The binder covered a largely helical surface of the DUF2780 domain-containing protein from Pirellulimonas nuda, where leucines, isoleucines and alanines lay alongside several lysines. The binder itself had two helices and 68 residues, and each trial altered the running best, initially the starting design. All structures and binding effects described here, however plausible, were computed rather than measured.

Target sequence: MSLVDDLVQQLGVSADQAEGGTGLMMKLAKEKLSSGDFSQISELIPGLDGMLGKAPDLEAPSSEAGEQGGMLKALGGITKQLGLGDIGEKLGDLAKVAKGFESLGLDTAMISKFATAILAYLKSQGGEQVAAILKNVLK

Starting binder sequence: SKSEKKAKREKRIKRIPALFKLIKAKIMAAGKLMKANNGNVDKEKIKKDIEKDAKDYEKDMDELLDDD

This is the structural model for those sequences.
């Protein structure tokens, strides 16, 4: 069974939502991981490159990025003023993912459910070490 | 028991997005307060309150994703 099939069956989402949501979460992981670590994940998830392409565009064209960029910039600025820089960066990443899930028609509560399902899939493919790598990025 | 473990997991799944929304709301409210008072606020108290919720969020995420 594919990861997309698992997500559809377990979470009740559409195939497009499963692909887009997975792609979105893996874009975040790719940004945070070395190319070698990300390659280990992509080797265990067939079609991951296609899913990356189906992810909602978190970095919209500069003419449209103002609304999302404005909120993310505000979070970063406020947390910096409070001495919460690390928390601000992490919340900014989560806010991008949450906005992307909303554009897919997914409740933001699905983020943790997607994370759980992806890790379980990697473990089912014999990739417990790969799952641990991804867990550290997604927590 | 397995029934109790399932109930705890479902409660954690619901609590995680609530904590994310709460933390975001607290940060935005703090920003509005600092702007309204020209930065004359107890930043350390605000920081500690947000840090506590962030720790709760991280604990819930770590336990959810660490399921064996």
């Amino acid at each position: 069974m594919s990861l997309v099939d698992d997500l559809v069956q377990q979470l009740g989402v559409s195939a497009d939502q499963a692909e887009g949501g997975t792609g979105l979460m893996m874009k975040l992981a790719k940004e945070k991981l070395s190319s070698g670590d990300f390659s280990q994940i992509s080797e265990l998830i067939p079609g991951l490159d296609g899913m990356l392409g189906k992810a909602p565009d978190l970095e919209a064209p500069s003419s449209e990025a103002g609304e999302q960029g404005g909120m993310l910039k505000a979070l970063g600025g406020i947390t910096k003023q409070l001495g919460l820089g690390d928390i601000g960066e992490k919340l900014g990443d989560l806010a991008k993912v949450a906005k992307g899930f909303e554009s897919l028609g997914l409740d933001t509560a699905m983020i943790s459910k997607f994370a759980t399902a992806i890790l379980a899939y990697l473990k089912s493919q014999g990739g417990e070490q790969v799952a641990a790598i991804l867990k550290n990025v997604l927590k | 028991s397995k029934s109790e473990k399932k109930a705890k997991r479902e409660k954690r799944i619901k609590r995680i997005p609530a904590l994310f929304k709460l933390i975001k709301a607290k940060i935005m409210a703090a920003g509005k307060l600092m702007k309204a008072n020209n930065g004359n606020v107890d930043k350390e108290k605000i920081k500690k309150d947000i840090e506590k919720d962030a720790k709760d969020y991280e604990k819930d995420m770590d336990e959810l994703l660490d399921d064996d």

Residues numbered up to 68 below belong to the binder, and those with higher numbers to the target.

The first trial combined R9Q in the first helix with Y57W in the second, and recognition of the target was predicted to continue essentially unaltered. Arg9 had only grazed target Thr116, and glutamine found no steady partner. Tyr57 had rested against target Leu94, whereas tryptophan merely brushed Leu94 and Lys90, so the larger ring added no close packing. Neither replacement was kept.

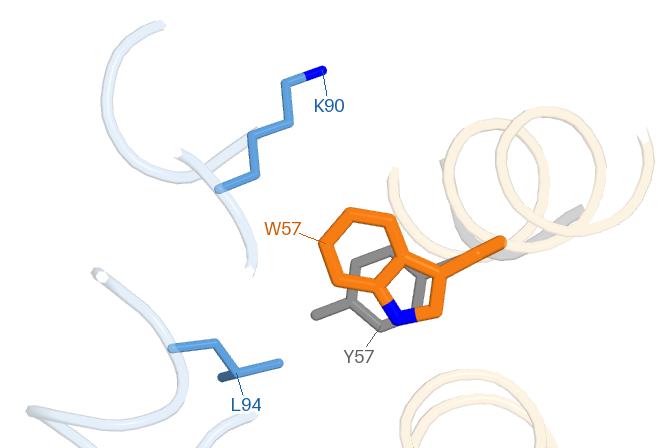
Y57W beside target Lys90 and Leu94, with the old side chain gray, the new one orange and target residues blue, as in all close-ups. Here and below, any dashes link polar atoms that lie close in one sampled model; the text counts only contacts that most of the models share.

For the I46M and L65Q variant, binding was expected to be weaker than the running best's. Both sites lay in the second helix, Ile46 against target Leu82 and Leu65 among Ala115, Leu119, Lys135, Leu138 and Lys139. The variant could not be placed reliably and was discarded. Polar glutamine plausibly suited that largely nonpolar site poorly, although methionine may also have contributed.

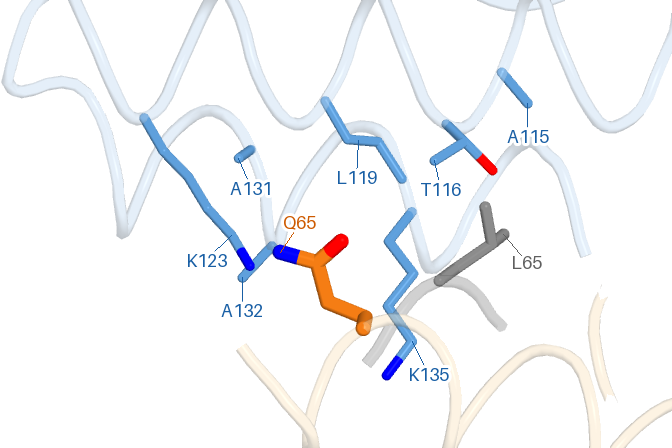
L65Q with target residues including Ala115, Leu119 and Lys135.

In simulations of the complex, the I27F variant was predicted to bind about as favorably as the running best. Ile27, in the first helix, had met target Leu75, Ile78 and Thr79. Phenylalanine also reached Leu84, Ile87 and Leu91, but neighboring Met28 lost Leu75. The patch thus appeared to accommodate a ring without rewarding it, and isoleucine stayed.

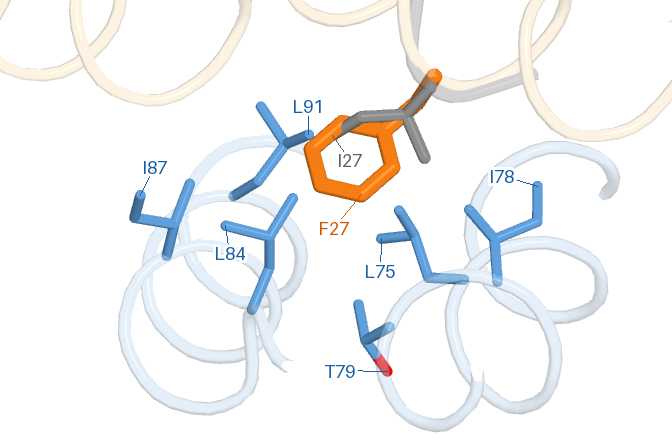
I27F among target Leu75, Ile78, Thr79, Leu84, Ile87 and Leu91.

When R9K and F20L were made, predicted recognition remained much the same. Lys9 had no lasting target contact. Phe20, in the first helix, had spanned target Leu91, Leu94, Ala95 and Ala98, whereas the smaller leucine held only Leu94, which Tyr57 now released. The contacts did not explain why this loss cost so little, and the pair was not adopted.

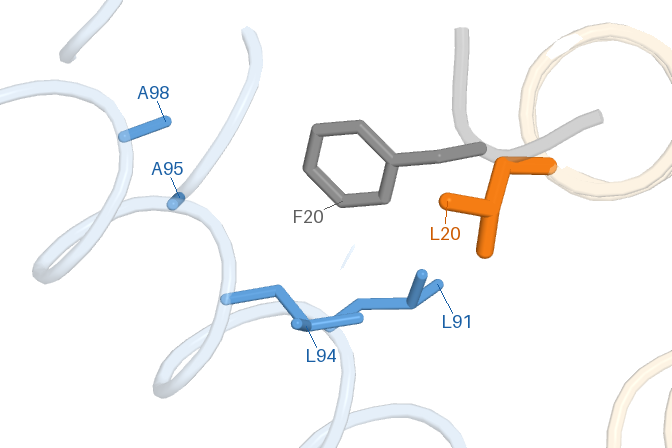
F20L beside target Leu91, Leu94, Ala95 and Ala98.

The L64E variant was expected to bind on par with the running best. Near the end of the second helix, leucine's packing against target Ser112 gave way to a hydrogen bond from glutamate to Thr116. These small hydroxyl-bearing residues seemed to accept either kind of partner. Leu64 was retained.

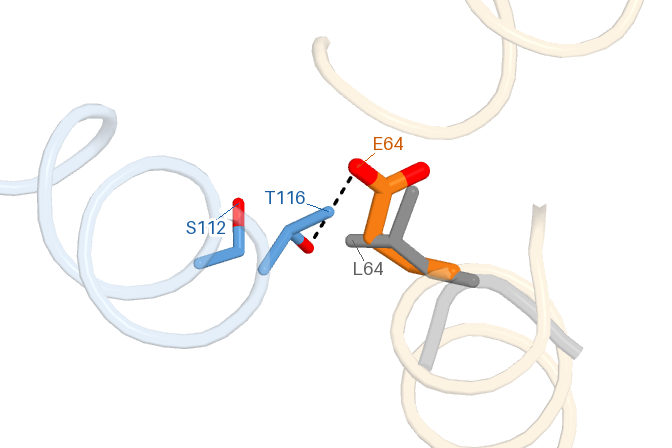
L64E beside target Ser112 and Thr116.

Modelled with the target, the I50S and Y57F variant was predicted to bind less favorably than the running best. In the second helix, Ile50 had covered target Leu84 and Tyr57 had met Leu94, but the variant yielded no dependable pose. Small, polar serine would be a poor cover for leucine, though the loss of tyrosine's hydroxyl could not be excluded as a cause. Both replacements were dropped.

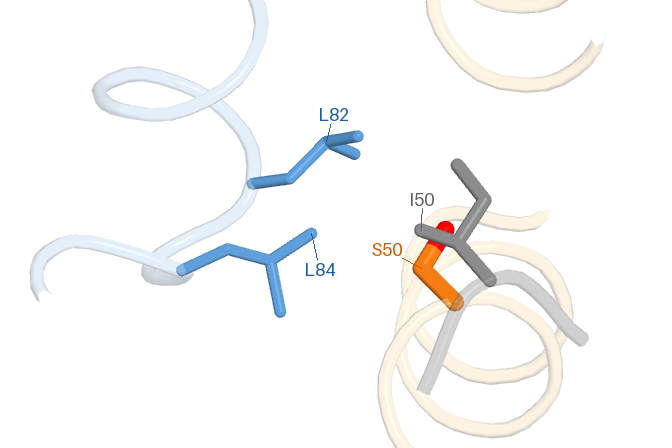
I50S near target Leu82 and Leu84.

With I27W and M61D, recognition was predicted to deteriorate sharply. Ile27 had occupied the patch around target Ile78, and Met61, in the second helix, had lain against Lys139. The variant's placement was uncertain. Tryptophan may have exceeded the room that sufficed for phenylalanine, or aspartate may have put a charge where nonpolar packing was needed. Neither was carried forward.

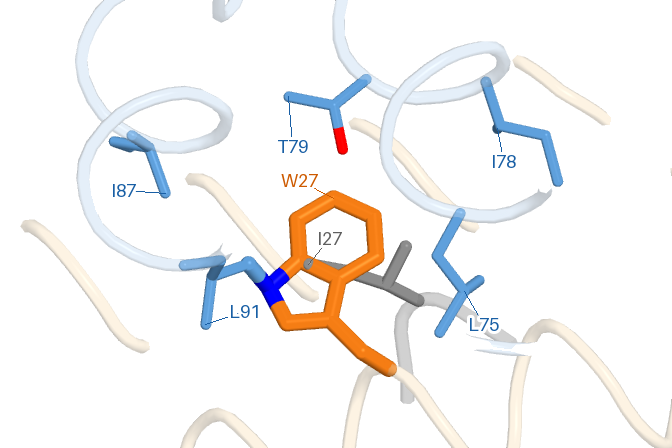
I27W among target Leu75, Ile78, Thr79, Ile87 and Leu91.

For the K24I and D68Q variant, expected binding was much stronger than the running best's. In the first helix, Lys24 had only skimmed target Met71 and Leu75, whereas isoleucine settled against Leu75, a better chemical match. At the binder's C-terminus, Asp68's salt bridge to target Lys123 gave way to glutamine packing against Thr116. Asp62 also gained packing with Lys139, while Ile13 lost Lys113. Either replacement could have driven the gain, and both entered the new running best.

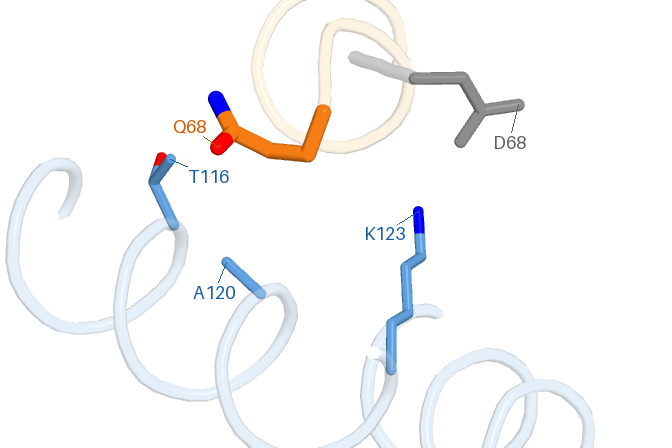
D68Q near target Thr116, Ala120 and Lys123, with the two binders superimposed.

In simulations, the I24L and E58I variant was predicted to bind roughly as favorably as the running best. Leucine preserved the contact with target Leu75, suggesting that either aliphatic shape served. Glu58, in the second helix, now only grazed target Lys90 and Lys139, and isoleucine likewise just skimmed Lys90. Gln68 gained Leu119, but Met28, Lys47 and Met61 lost packing. The running best stood.

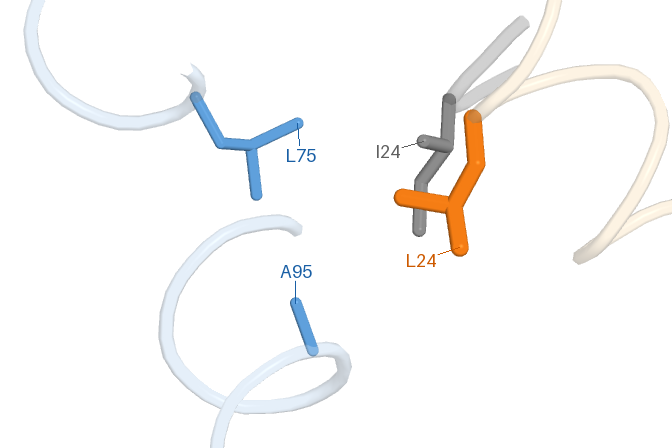
I24L near target Leu75 and Ala95.

Once I27V and D62S were made, recognition was predicted to improve. The smaller valine kept isoleucine's contacts with target Leu75, Ile78 and Thr79. Serine, in the second helix, gave up Asp62's salt bridges to target Lys135 and Lys139 and scarcely reached either. Those ion pairs therefore seemed dispensable, but the contacts did not account for the gain. This variant became the running best.

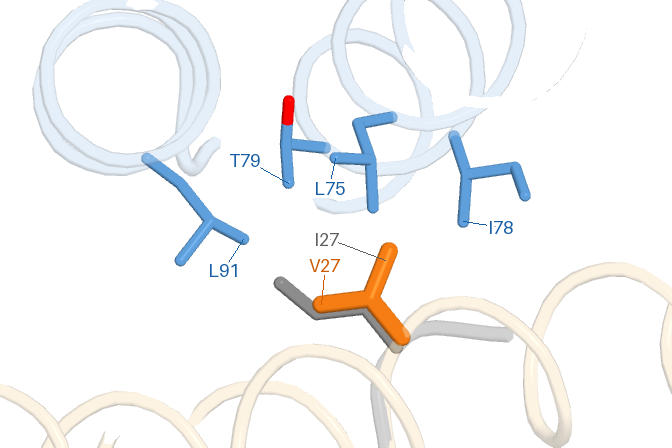
I27V among target Leu75, Ile78, Thr79 and Leu91.

For the Q68D reversion, binding was expected to be weaker than the running best's. Gln68 had no persistent target contact in this background, and aspartate only brushed Thr116, without recovering the Lys123 salt bridge. The isolated replacement argued for keeping glutamine, perhaps because an unpaired charge was unfavorable here, although the contacts offered little explanation.

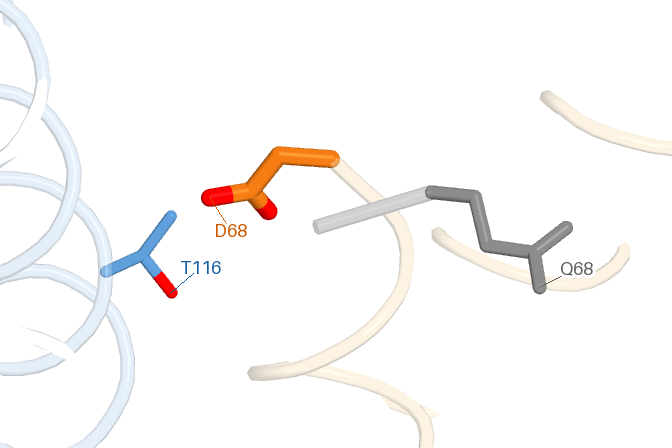
Q68D near target Thr116, with the two binders superimposed.

In the modelled complex, the M61L and Q68D variant was predicted to bind less favorably than the running best. Met61 had reached both target Ser112 and Lys139, but the shorter leucine retained only Lys139. Ile16 and Leu64 also lost Ser112, with Leu64 gaining Thr116, and Asp68 had no steady partner. Since Q68D alone had been unfavorable, leucine's share was unclear. Both were set aside.

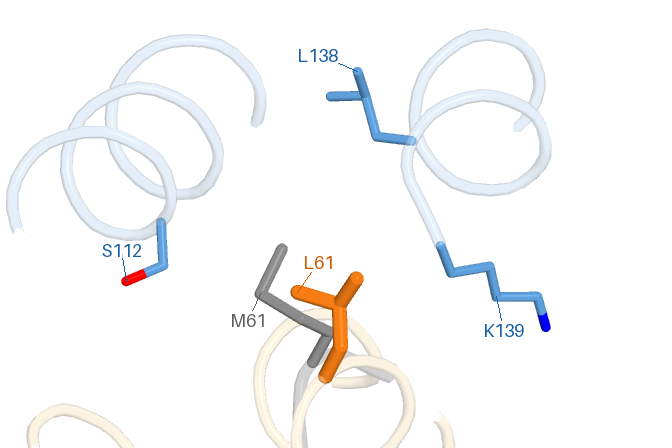
M61L beside target Ser112, Leu138 and Lys139.

On introducing E51D and L65F, both in the second helix, predicted recognition deteriorated. Glu51 had packed against target Leu84 and Ile87, which aspartate, shorter by a methylene, hardly reached. Phenylalanine preserved Leu65's contacts around target Leu119 and Leu138, while Phe20 lost Ala98. The shortening at position 51 was a plausible cause, and the pair was not kept.

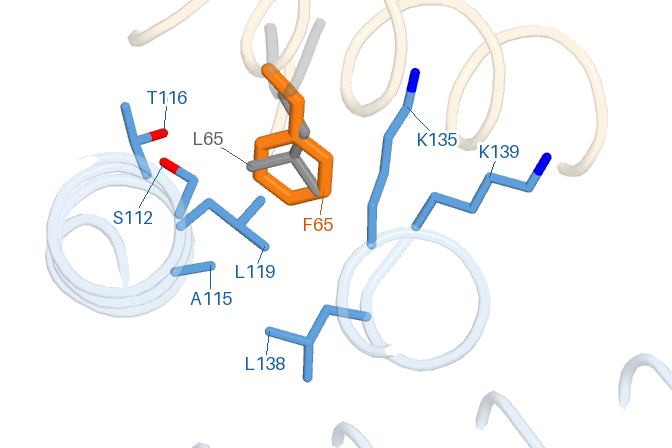
L65F among target residues including Ala115, Leu119, Lys135 and Leu138.

The M34L and L65F variant was expected to bind about as well as the running best. In the first helix, leucine matched methionine's packing against target Gln81 and Leu82. Phe65 again kept leucine's partners, Glu58 gained Lys139 and Phe20 lost Ala98. This pointed toward E51D as the preceding liability, unless M34L had masked a cost of phenylalanine. The running best was unchanged.

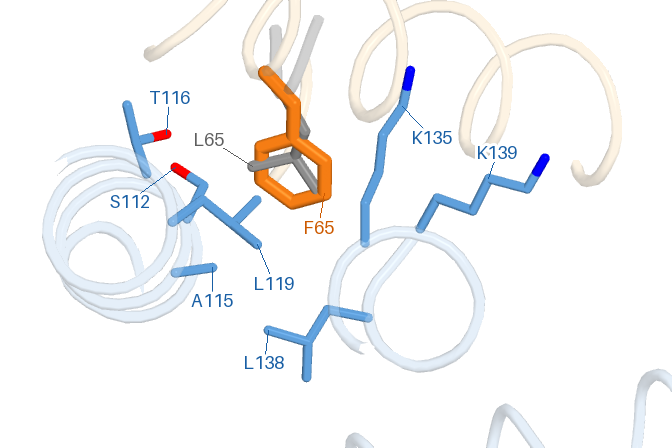
L65F with target residues including Thr116, Leu119, Leu138 and Lys139.

In simulations, the L65V and D66E variant was predicted to bind less favorably than the running best. At the end of the second helix, valine kept only target Leu119 from Leu65's broad set of partners, apparently too short to fill the site. Glutamate reduced Asp66's salt bridge with target Lys135 to a glancing contact. Either loss could have mattered, and new contacts from Leu64 and Gln68 did not compensate. Neither replacement was retained.

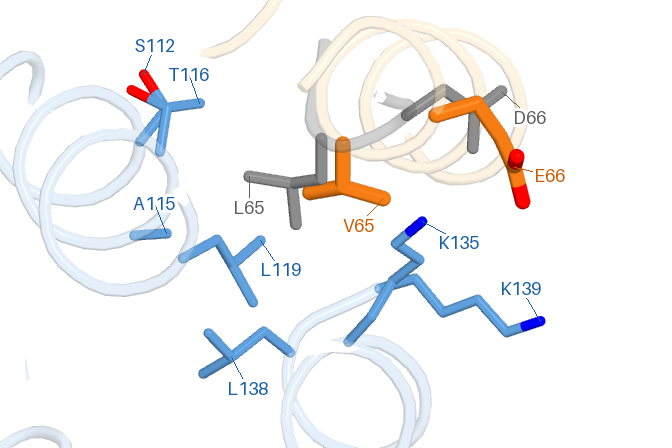
L65V and D66E with target residues including Leu119, Lys135 and Leu138.

With P17A alone, recognition was predicted to improve. Alanine, like proline, lay against target Ala109, but nearby Glu10 gained a salt bridge to Lys113 and Ile13 gained Ala109 and Ser112, while Ile16 and Met61 lost Ser112. Alanine restores a backbone hydrogen-bond donor that proline lacks, which may have let the first helix seat better. The replacement joined the running best.

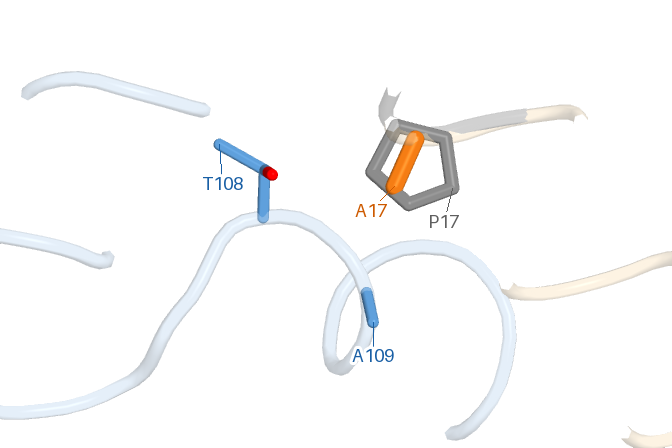
P17A beside target Thr108 and Ala109.

For the M28K and Q68Y variant, expected binding was far weaker than the running best's. Met28, in the first helix, had covered target Ala74 and Leu75, and Gln68 had by now come to rest against Thr116 and to hydrogen-bond through its backbone with Lys123. No trustworthy pose emerged. A charge on the nonpolar patch or a bulky terminal ring could have been responsible, and both were discarded.

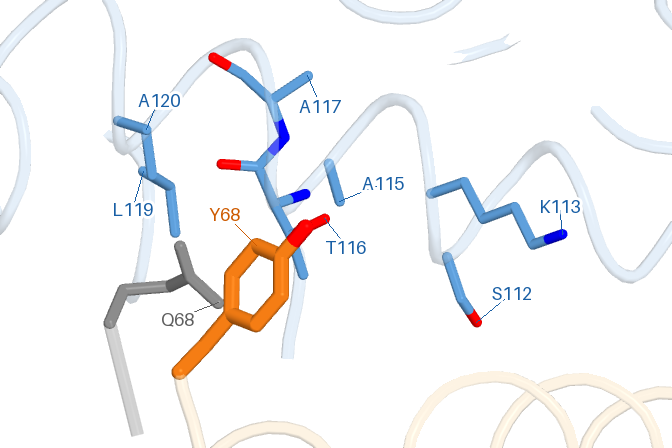
Q68Y near target residues including Thr116, Leu119 and Ala120, with the two binders superimposed.

The best design overall carried P17A, K24I, I27V, D62S and D68Q. It had a confidently modelled interface and was predicted to bind far better than the starting design.

Final binder sequence: SKSEKKAKREKRIKRIAALFKLIIAKVMAAGKLMKANNGNVDKEKIKKDIEKDAKDYEKDMSELLDDQ

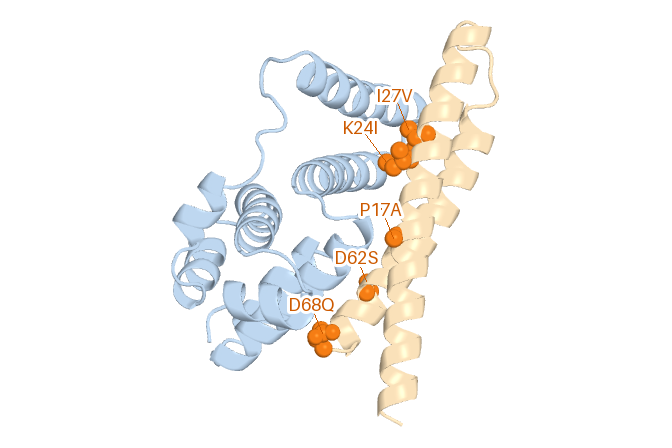
The whole final complex, with the target pale blue, the binder pale orange and side chains differing from the start as orange spheres.

Overall, the predictions favored nonpolar coverage of the target's aliphatic surface. On the binder's first helix, this meant alanine at 17 opposite target Ala109, a hydrophobic residue at 20 against Leu94, and aliphatic side chains at 24, 27 and 28 around Leu75. On the second, it meant Ile46 and Ile50 over target Leu82 and Leu84, glutamate's reach at 51, methionine at 61, and leucine, or perhaps phenylalanine, at 65 between target Leu119 and Leu138. Glutamine was preferred to aspartate at 68. Binder Glu10, Glu58 and Asp66 paired with target lysines, though the salt bridges at 62 and 68 appeared expendable.

Extra aromatic bulk brought no predicted benefit. The predictions disfavored proline at 17 and, on the less certain evidence of paired replacements, charge at 28 or 61, polar residues at 50 or 65, shortening at 51 or 65, and tryptophan at 27.